Student: The target is a HIT domain-containing protein from Pseudomonadota: MVMDIHPIREGHALVIPKRHVGRIAELDLAARQTLFALAERVLGAQEASGYAAGGGNLLLNDGIAANQHIPHLHLHCIPRRHGDTAGFGLRLLARTFGLFGAKTARGKLDAIASALAVHVRADRAP

The starting design is a nanobody: QVQLVESGGGLVQAGGSLRLSCAASGFIFSIYGMHWYRQAPGKEREWVAAINAGTGSTHYADSVKGRFTISRDNAKNTVYLQMNSLKPEDTAVYYCNVIIYDPDGRRYAYWGQGTQVTVSA

Computed backbone of the complex, before any changes:
């Protein structure tokens, strides 16, 4: 799990397979299942840490025509909040046309990543 | 074992102020986001405010923006809602809420008992 430096919403995270592949079809079934299971845990972490309320979106840009700007498979986990539809839609549309927002400061990204990681780790025993 | 206990509600004149508190126990408070909701008689429960765990960013419903402030004290395991410039439309039971992710991967919503806020004209 890594943070998106041009987030659609605060807490926007990326899930990347351990094996470096370009497209989703290059993963076998077990790897695709693992990727999706991790994405679900990230969505849960976004809710638990407060970056999401009421849901999240998974987005996969698979191929150049689908706006895959980086030649590695990555799955977007986008936290949602009540009443954010217009803002989310505008930011998503802007990214489709290459209009990325301001970069988030590294210290802020690290704080968000740490908050999410506490909830994602399978070995969160006391 | 998760408990959320709201307090600080009461009767107040329009234009007045109240501060609600929510004392939390039974979970590691500092790593969870906290929310306030309210429910007026005959209406659905509506979201009011949120404060996240990481950056401590706050968010508000449009109906309360500029009048209400959510804050947290991790040392006291308490979240607050400062309500200023109160209107009769703010009359409701106020609930605090947390979503907890358990080791089984399930998400559970926990609610307090609520505290009544009544704003008279």
């Amino acid at each position: 799990m890594v943070m998106d430096i041009h987030p659609i919403r605060e807490g926007h995270a990326l899930v990347i397979p351990k094996r470096h592949v370009g497209r989703i079809a290059e993963l076998d079934l077990a790897a695709r299942q693992t990727l999706f299971a991790l994405a679900e845990r990230v969505l849960g972490a976004q809710e638990a840490s407060g970056y999401a309320a009421g849901g999240g979106n998974l987005l996969l840009n698979d191929g150049i025509a689908a706006n895959q700007h980086i030649p590695h498979l990555h799955l977007h986990c986008i936290p949602r909040r009540h009443g954010d539809t217009a803002g989310f839609g505008l930011r998503l549309l802007a990214r489709t046309f290459g209009l990325f927002g301001a970069k988030t400061a590294r210290g802020k990204l690290d704080a968000i990543a740490s908050a999410l990681a506490v909830h994602v780790r399978a070995d969160r025993a006391p | 074992q998760v408990q959320l206990v709201e307090s600080g509600g009461g009767l107040v004149q329009a234009g007045g102020s109240l501060r609600l508190s929510c004392a939390a126990s039974g979970f590691i408070f500092s790593i969870y986001g906290m929310h306030w909701y309210r429910q007026a008689p005959g209406k659905e429960r509506e979201w009011v405010a949120a404060i996240n765990a990481g950056t401590g960013s706050t968010h508000y419903a449009d109906s309360v923006k500029g009048r209400f402030t959510i804050s947290r004290d991790n040392a006291k395991n308490t979240v607050y809602l400062q309500m200023n410039s109160l209107k009769p439309e703010d009359t409701a039971v106020y609930y605090c809420n947390v979503i907890i992710y358990d080791p089984d991967g399930r998400r559970y919503a926990y609610w307090g008992q609520g505290t009544q806020v009544t704003v008279s004209a």

How does it sit?

Tutor: Every structure and binding effect here is inferred by computation, and none is measured. Numbering runs sequentially along each chain, without an antibody scheme.

CDR1 lies against target Ala48, Ser49, Val118 and His119, all in helices. CDR2 hydrogen-bonds to target loop residues Glu10 and Tyr51, CDR3 reaches target Glu40 and Glu47, and the framework meets target His82.

Student: The first mutant is Gly54→Asn/Arg107→Asp. Gly54 in CDR2 grazes target Tyr51, Ala111 and Ala115, while Arg107 in CDR3 forms salt bridges with target Glu40 and Glu47. Better, worse or a tie?

Tutor: Predicted to be far worse, with no reliable placement on the target. Aspartate probably repels those glutamates, though either substitution could be responsible.

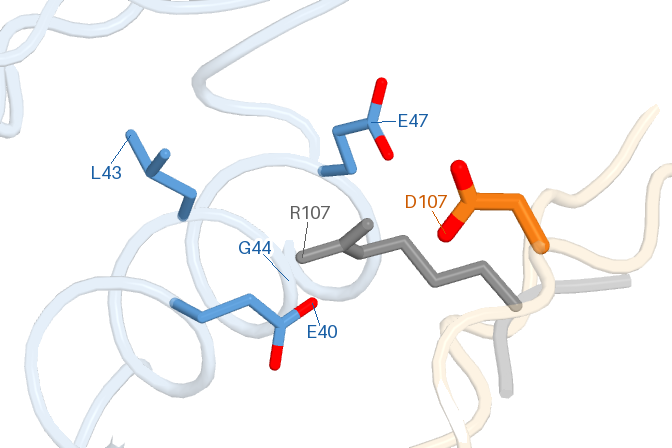
Arg107→Asp is overlaid on the earlier pose, old side chain gray and new orange, with target Glu40, Leu43, Gly44 and Glu47 blue. In every panel, a dashed line is a polar contact in that particular model; the text follows the consensus of the predictions, so the two can differ.

Student: Asn52 in CDR2 hydrogen-bonds to target Glu10 and rests against target Gly50 and Tyr51. Does Asn52→Phe give a stronger binder, a weaker one or no change?

Tutor: A weaker one is expected, and its pose is uncertain. Phenylalanine cannot supply that hydrogen bond and may be too bulky.

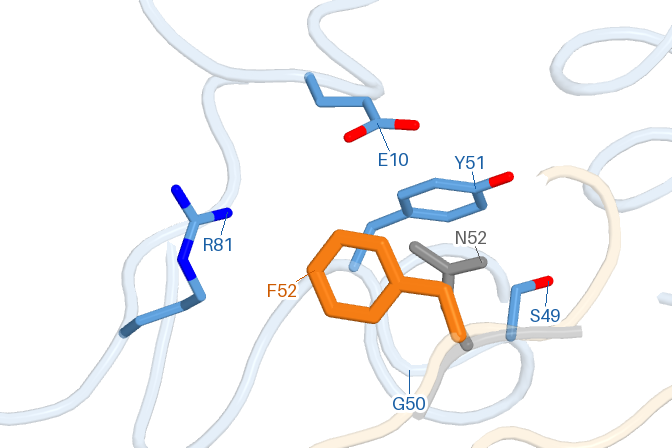
Asn52→Phe appears with target Glu10, Gly50 and Tyr51.

Student: Ile31 in CDR1 touches target Val118 and His119, bonding to the latter through its backbone. Pro103 in CDR3 has no lasting contact. Is Ile31→Thr/Pro103→Arg likely to harm binding?

Tutor: No, it is predicted to be beneficial, and becomes the working design. Thr31 keeps the backbone bond and its contact with target Val118, while Arg103 finds no steady partner. Binder Tyr101 gains a hydrogen bond to target Glu47, and binder Ala53 one to target Tyr51, as binder Arg107 releases target Glu40. The new bonds may explain the gain, but neither substitution can be credited alone.

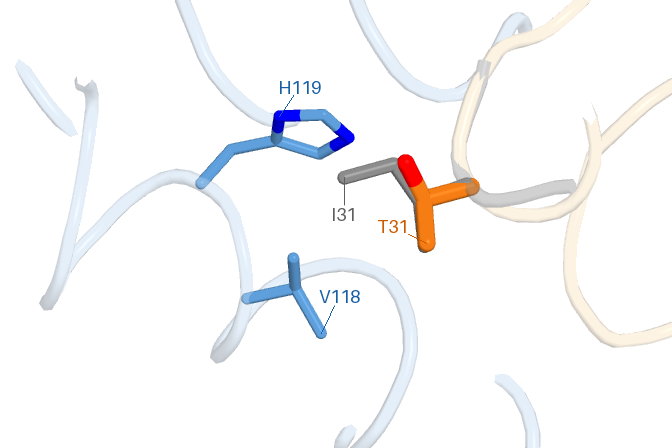
Ile31→Thr appears with target Val118 and His119.

Student: So Tyr101 in CDR3 now bonds to target Glu47, lying against it and target Gly44. Is Tyr101→Phe a help, a hindrance or neither?

Tutor: A large predicted hindrance. The ring stays on target Gly44 but loses the glutamate entirely. Only a hydroxyl is removed, which suggests that its hydrogen bonding matters.

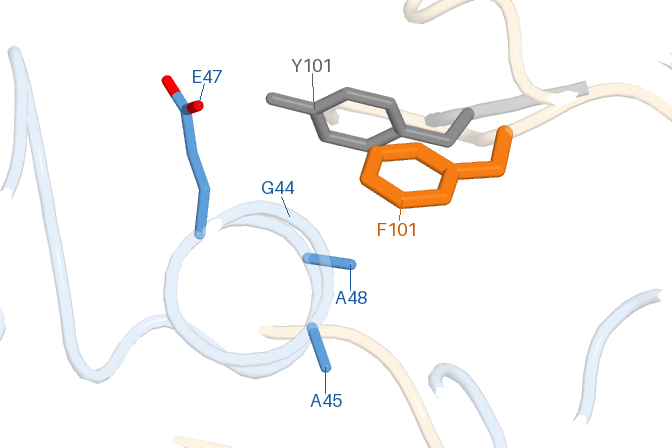
Tyr101→Phe is shown with target Gly44 and Glu47.

Student: Ile99 in CDR3 also leans on target Glu47. Could Ile99→Val boost binding?

Tutor: No, modelled binding falls. Valine still touches that glutamate, but binder Tyr101 loses hold of it and binder Arg107 no longer packs against it. Isoleucine's extra carbon may help position these neighbours.

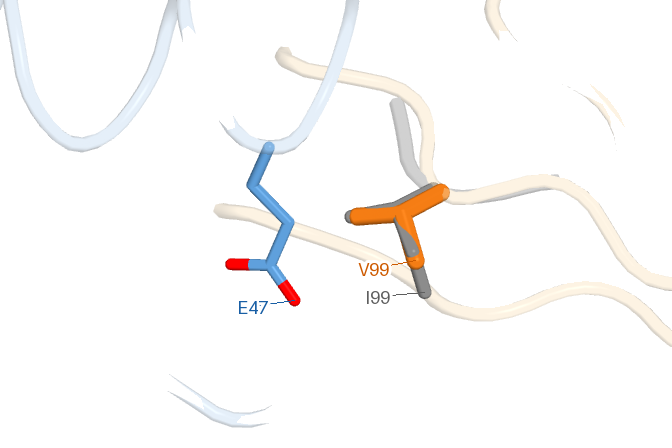
Ile99→Val is shown with target Glu47.

Student: In CDR1, Tyr32 rests on target Ala48 and His119, and Gly33 bonds backbone to backbone with target Ala48 and Ser49. How would you tag Tyr32→Leu/Gly33→Ser: better, worse or tie?

Tutor: Far worse in the prediction, which settles on no pose. Leucine may cover less surface than the ring, and serine may obstruct the close backbone approach.

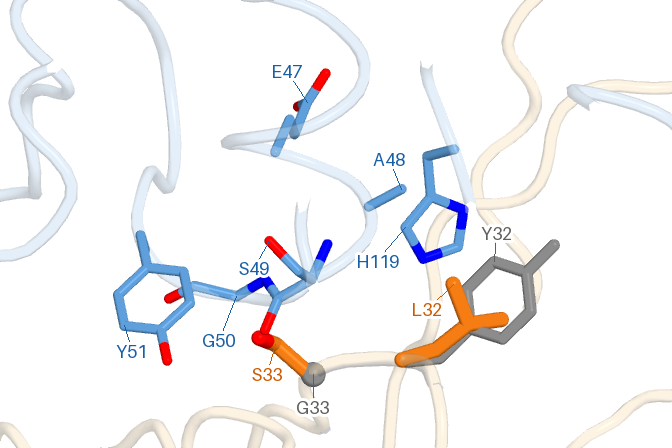
Tyr32→Leu/Gly33→Ser is overlaid on the earlier pose beside target Ala48, Ser49 and His119.

Student: Thr55 in CDR2 hydrogen-bonds to target Glu10 and Tyr51 and touches target Lys108 and Ile112. Is Thr55→Glu stronger, weaker or unchanged?

Tutor: About unchanged in computed binding, so Thr55 stays. Glutamate holds none of those contacts steadily, so they appear dispensable. A well-connected residue need not be an essential one.

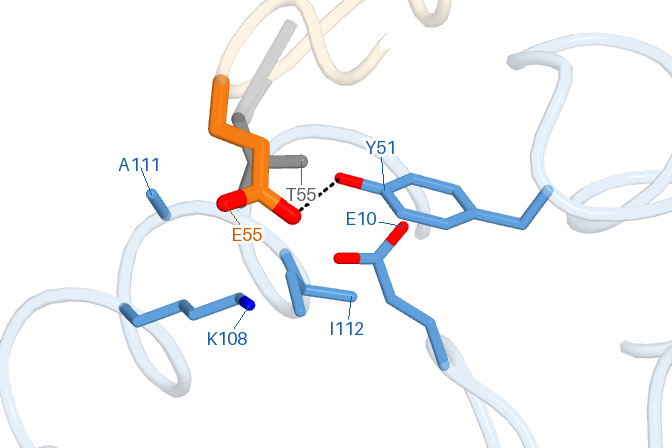
Thr55→Glu appears with target Glu10, Tyr51, Lys108 and Ile112.

Student: Gly26 in CDR1 has no stable contact, and Ala50 in CDR2 just brushes target Arg81. Is Gly26→Phe/Ala50→Tyr likely to be harmful?

Tutor: Yes, severe harm is predicted, with no dependable pose. Tyrosine may not fit in alanine's space, although replacing the glycine could also distort CDR1.

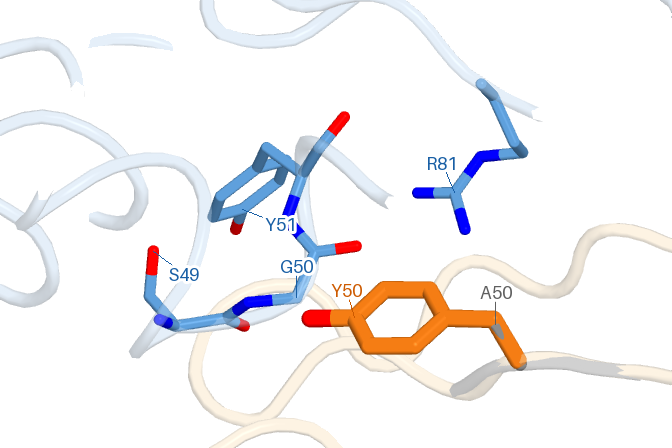
Ala50→Tyr is overlaid on the earlier pose near target Gly50, Tyr51 and Arg81.

Student: Gly54→Arg/Thr55→Gly changes both CDR2 residues beside target Tyr51, the glycine that grazes it and the threonine that bonds to it. Help, hindrance or neither?

Tutor: Neither, as modelled, and it is not kept. Arg54 skims target Ala111, and Gly55 has no regular contact. Binder Asn52 switches its hydrogen bond from target Glu10 to target Tyr51. The new glycine may let the loop accommodate a side chain next door.

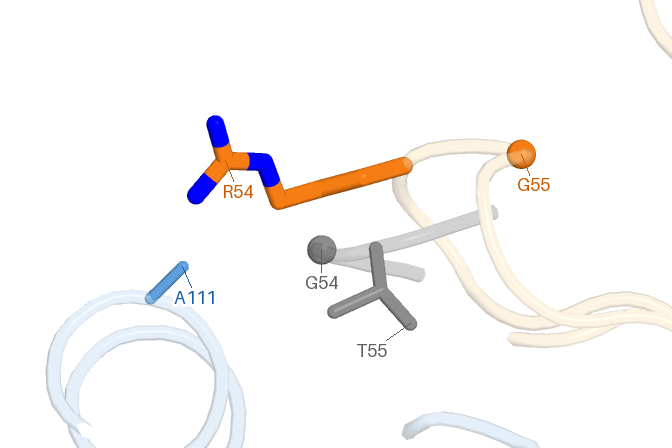
Gly54→Arg/Thr55→Gly appears near target Ala111, with the old binder overlaid on the new pose.

Student: Ser57 in CDR2 hydrogen-bonds to target Glu10. Could Ser57→Val strengthen binding?

Tutor: No, it is expected to weaken it. Valine touches the glutamate without bonding, and binder Thr55 loses its bond there too. That carboxylate probably prefers a hydroxyl to a hydrophobic neighbour.

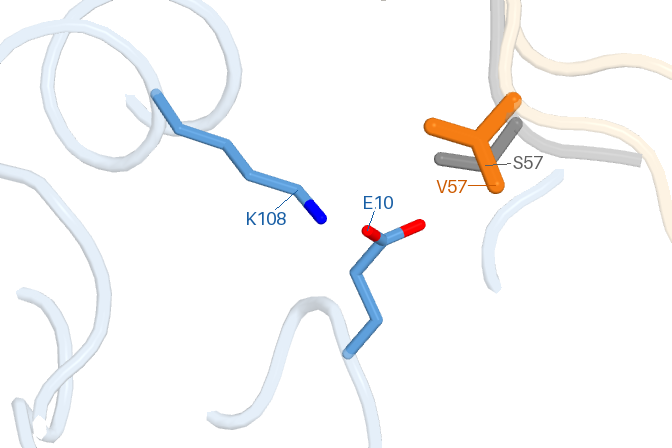
Ser57→Val appears with target Glu10 and Lys108.

Student: In CDR2, binder Ala53 makes backbone bonds to target Ser49 and Tyr51, and His59 lies against target Arg81. Is Ala53→Ser/His59→Thr better, worse or tied?

Tutor: Better by prediction, making it the working design. Ser53 keeps the backbone pairing with target Ser49 and adds a side-chain bond to that backbone. Its bond to target Tyr51 goes, but binder Asn52 gains one, and Thr59 still meets target Arg81. Serine's hydroxyl plausibly helps, though its effect is not isolated.

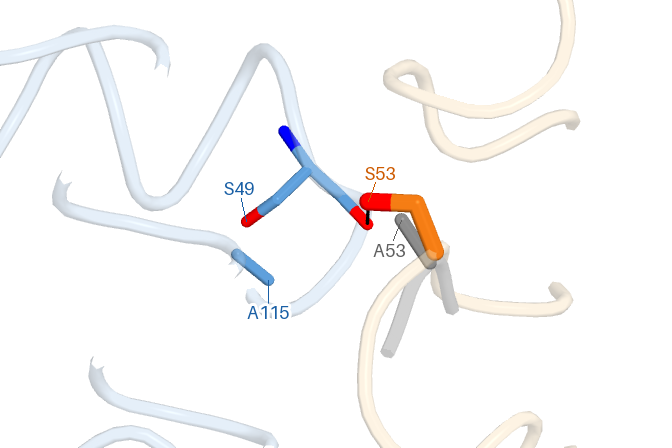
Ala53→Ser is shown with target Ser49 and Ala115.

Student: Tyr32→Ile/Gly54→Asp replaces the ring on target Ala48 and His119 and the glycine near target Tyr51. Stronger, weaker or no change?

Tutor: Much weaker, as computed. Ile32 scarcely reaches those partners. Asp54 bonds to target Tyr51, but binder Asn52 loses its bond there, and binder Gly33 and Ser53 each lose one to target Ser49. The new bond apparently cannot repay these losses.

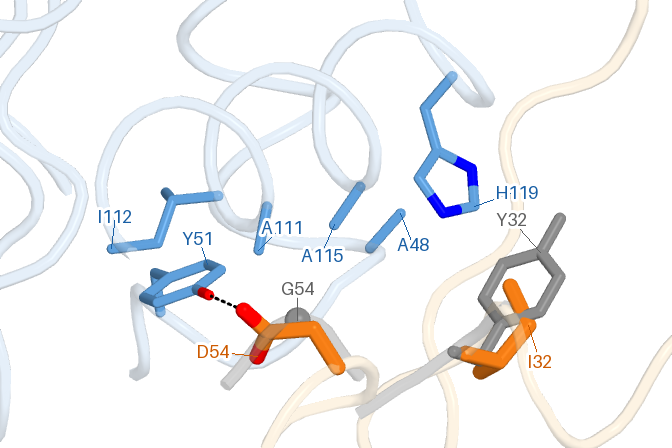
Tyr32→Ile/Gly54→Asp appears with target Ala48, Tyr51, Ala115 and His119.

Student: Ser53 holds target Ser49, while Tyr101 now bonds to target Glu40 and touches target Arg41, Gly44 and Arg124. Would Ser53→Arg/Tyr101→Ala be harmful?

Tutor: Yes, the predicted harm is large, and no clear pose emerges. Arginine may crowd serine's snug site, while alanine removes both ring and hydroxyl.

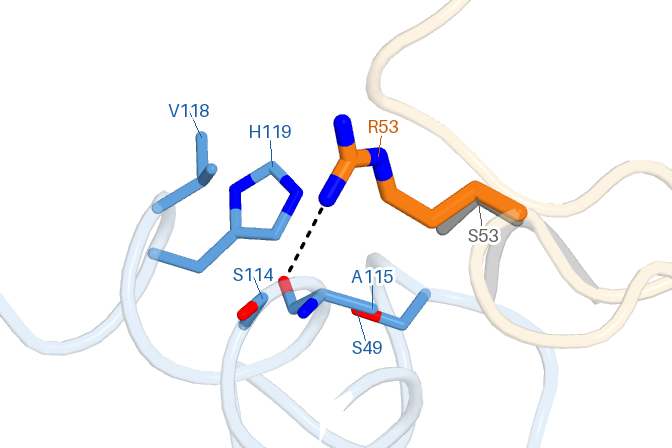
Ser53→Arg appears with target Ser49, Ala115 and His119.

Student: Tyr32→Thr/Gly33→Val alters the CDR1 pair that meets target Ala48, Ser49 and His119. What is your verdict?

Tutor: A major hindrance in the prediction, without a trustworthy pose. Branched valine could hold the backbones apart, but the missing ring may matter as much.

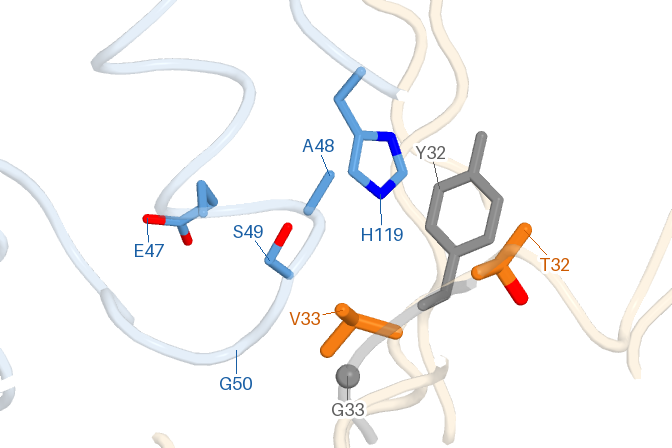
Tyr32→Thr/Gly33→Val is shown with target Ala48, Ser49 and His119.

Student: Tyr101 bonds to target Glu40, and Arg107 currently pairs with target Glu40 and Glu47. Could Tyr101→Asn/Arg107→Ser boost binding?

Tutor: No, computed binding drops. Both replacements only graze the target, around its Gly44. They are probably too short to reach the glutamates, and the complementary positive charge is gone.

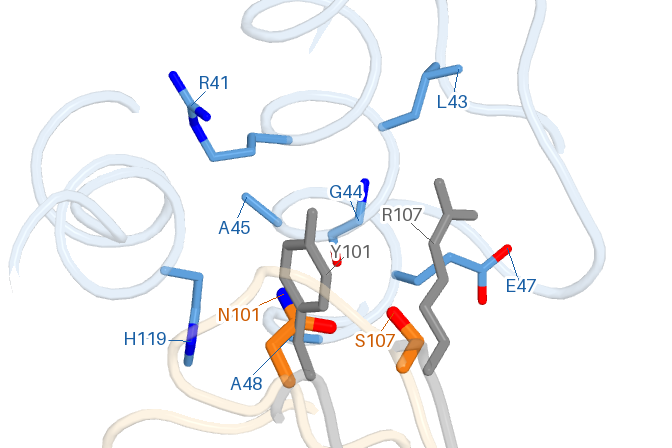
Tyr101→Asn/Arg107→Ser appears with target Arg41, Gly44 and Glu47.

Student: Gly54 lightly touches target Tyr51, and Asp102 in CDR3 brushes target Arg124. Is Gly54→Ser/Asp102→Pro better, worse or a tie?

Tutor: Worse, as modelled. Ser54 bonds to target Tyr51, and Pro102 has no steady partner. Binder Gly33, Asn52 and Ser53 lose the same bonds as in the Asp54 mutant, suggesting a similar disturbance.

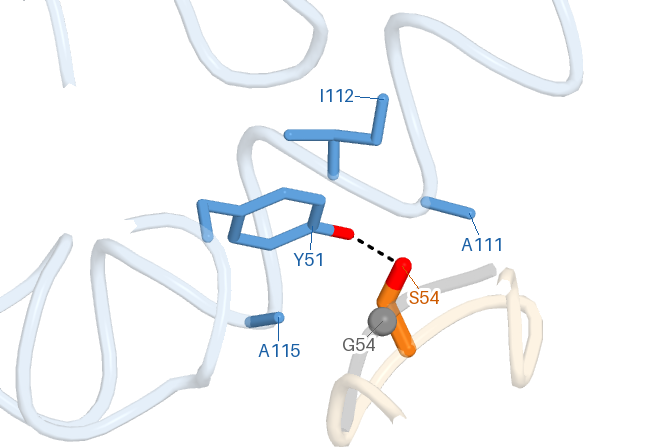
Gly54→Ser appears with target Tyr51, Ala111, Ile112 and Ala115.

Student: And Gly54→Ser alone, where glycine skims target Tyr51, Ala111 and Ala115: stronger, weaker or unchanged?

Tutor: Far weaker by prediction. Serine makes only glancing contacts, and those same bonds disappear. The loop probably needs glycine's flexibility or small size, at least while Thr55 is present. The accompanying proline seems to soften the damage in the previous mutant, for unclear reasons.

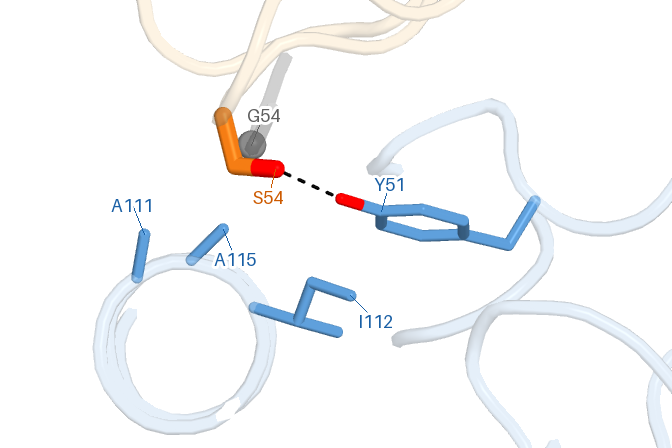
Gly54→Ser is shown beside target Tyr51, Ala111, Ile112 and Ala115.

Student: Thr58 in CDR2 has no consistent target contact. Is Thr58→Ala a help, a hindrance or neither?

Tutor: A predicted help, and it is carried forward. Alanine has no steady contact either, but binder framework residue Asp62 gains a salt bridge to target Arg81. The effect may be indirect, through a small shift of this segment.

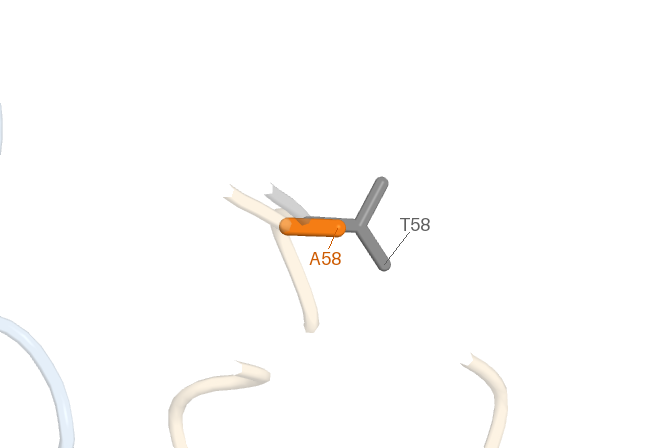
Thr58→Ala is shown with no target residue close enough to draw.

Student: Which design is best overall?

Tutor: This working design, predicted to bind far better than the start. It carries Ile31→Thr/Ala53→Ser/Thr58→Ala/His59→Thr/Pro103→Arg: QVQLVESGGGLVQAGGSLRLSCAASGFIFSTYGMHWYRQAPGKEREWVAAINSGTGSATYADSVKGRFTISRDNAKNTVYLQMNSLKPEDTAVYYCNVIIYDRDGRRYAYWGQGTQVTVSA

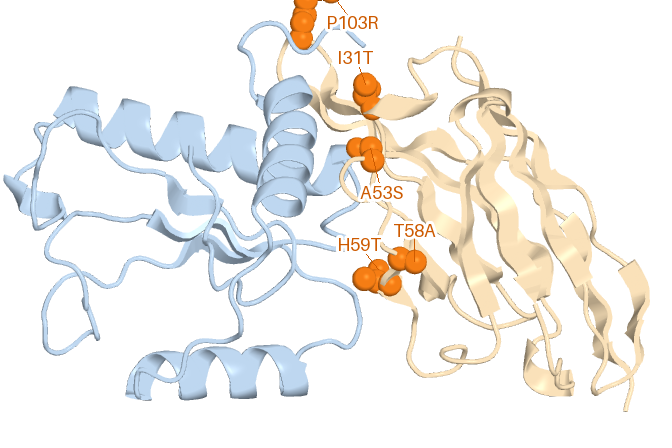
The final complex shows the target pale blue, the binder pale orange and the changed side chains as orange spheres.

Student: What does this target want from a binder?

Tutor: The predictions favor close backbone pairing with target Ala48 and Ser49, supplied by binder Gly33 and a small residue at 53, with aromatic Tyr32 alongside. Positions 32 and 33 only change together, so their separate roles are inferred.

Around target Glu10 and Tyr51, they favor the compact hydrogen-bond donors Asn52 and Ser57, with glycine at 54, while position 55 is forgiving. At target Glu47, they favor Ile99's bulk, Tyr101's hydroxyl and probably Arg107's positive charge. Alanine is preferred at 58, perhaps helping binder Asp62 reach target Arg81.

They argue against hydrophobic replacements for those donors, a side chain at 54 beside Thr55 and, less certainly, added bulk at binder positions 33, 50 or 53 or a negative charge at 107.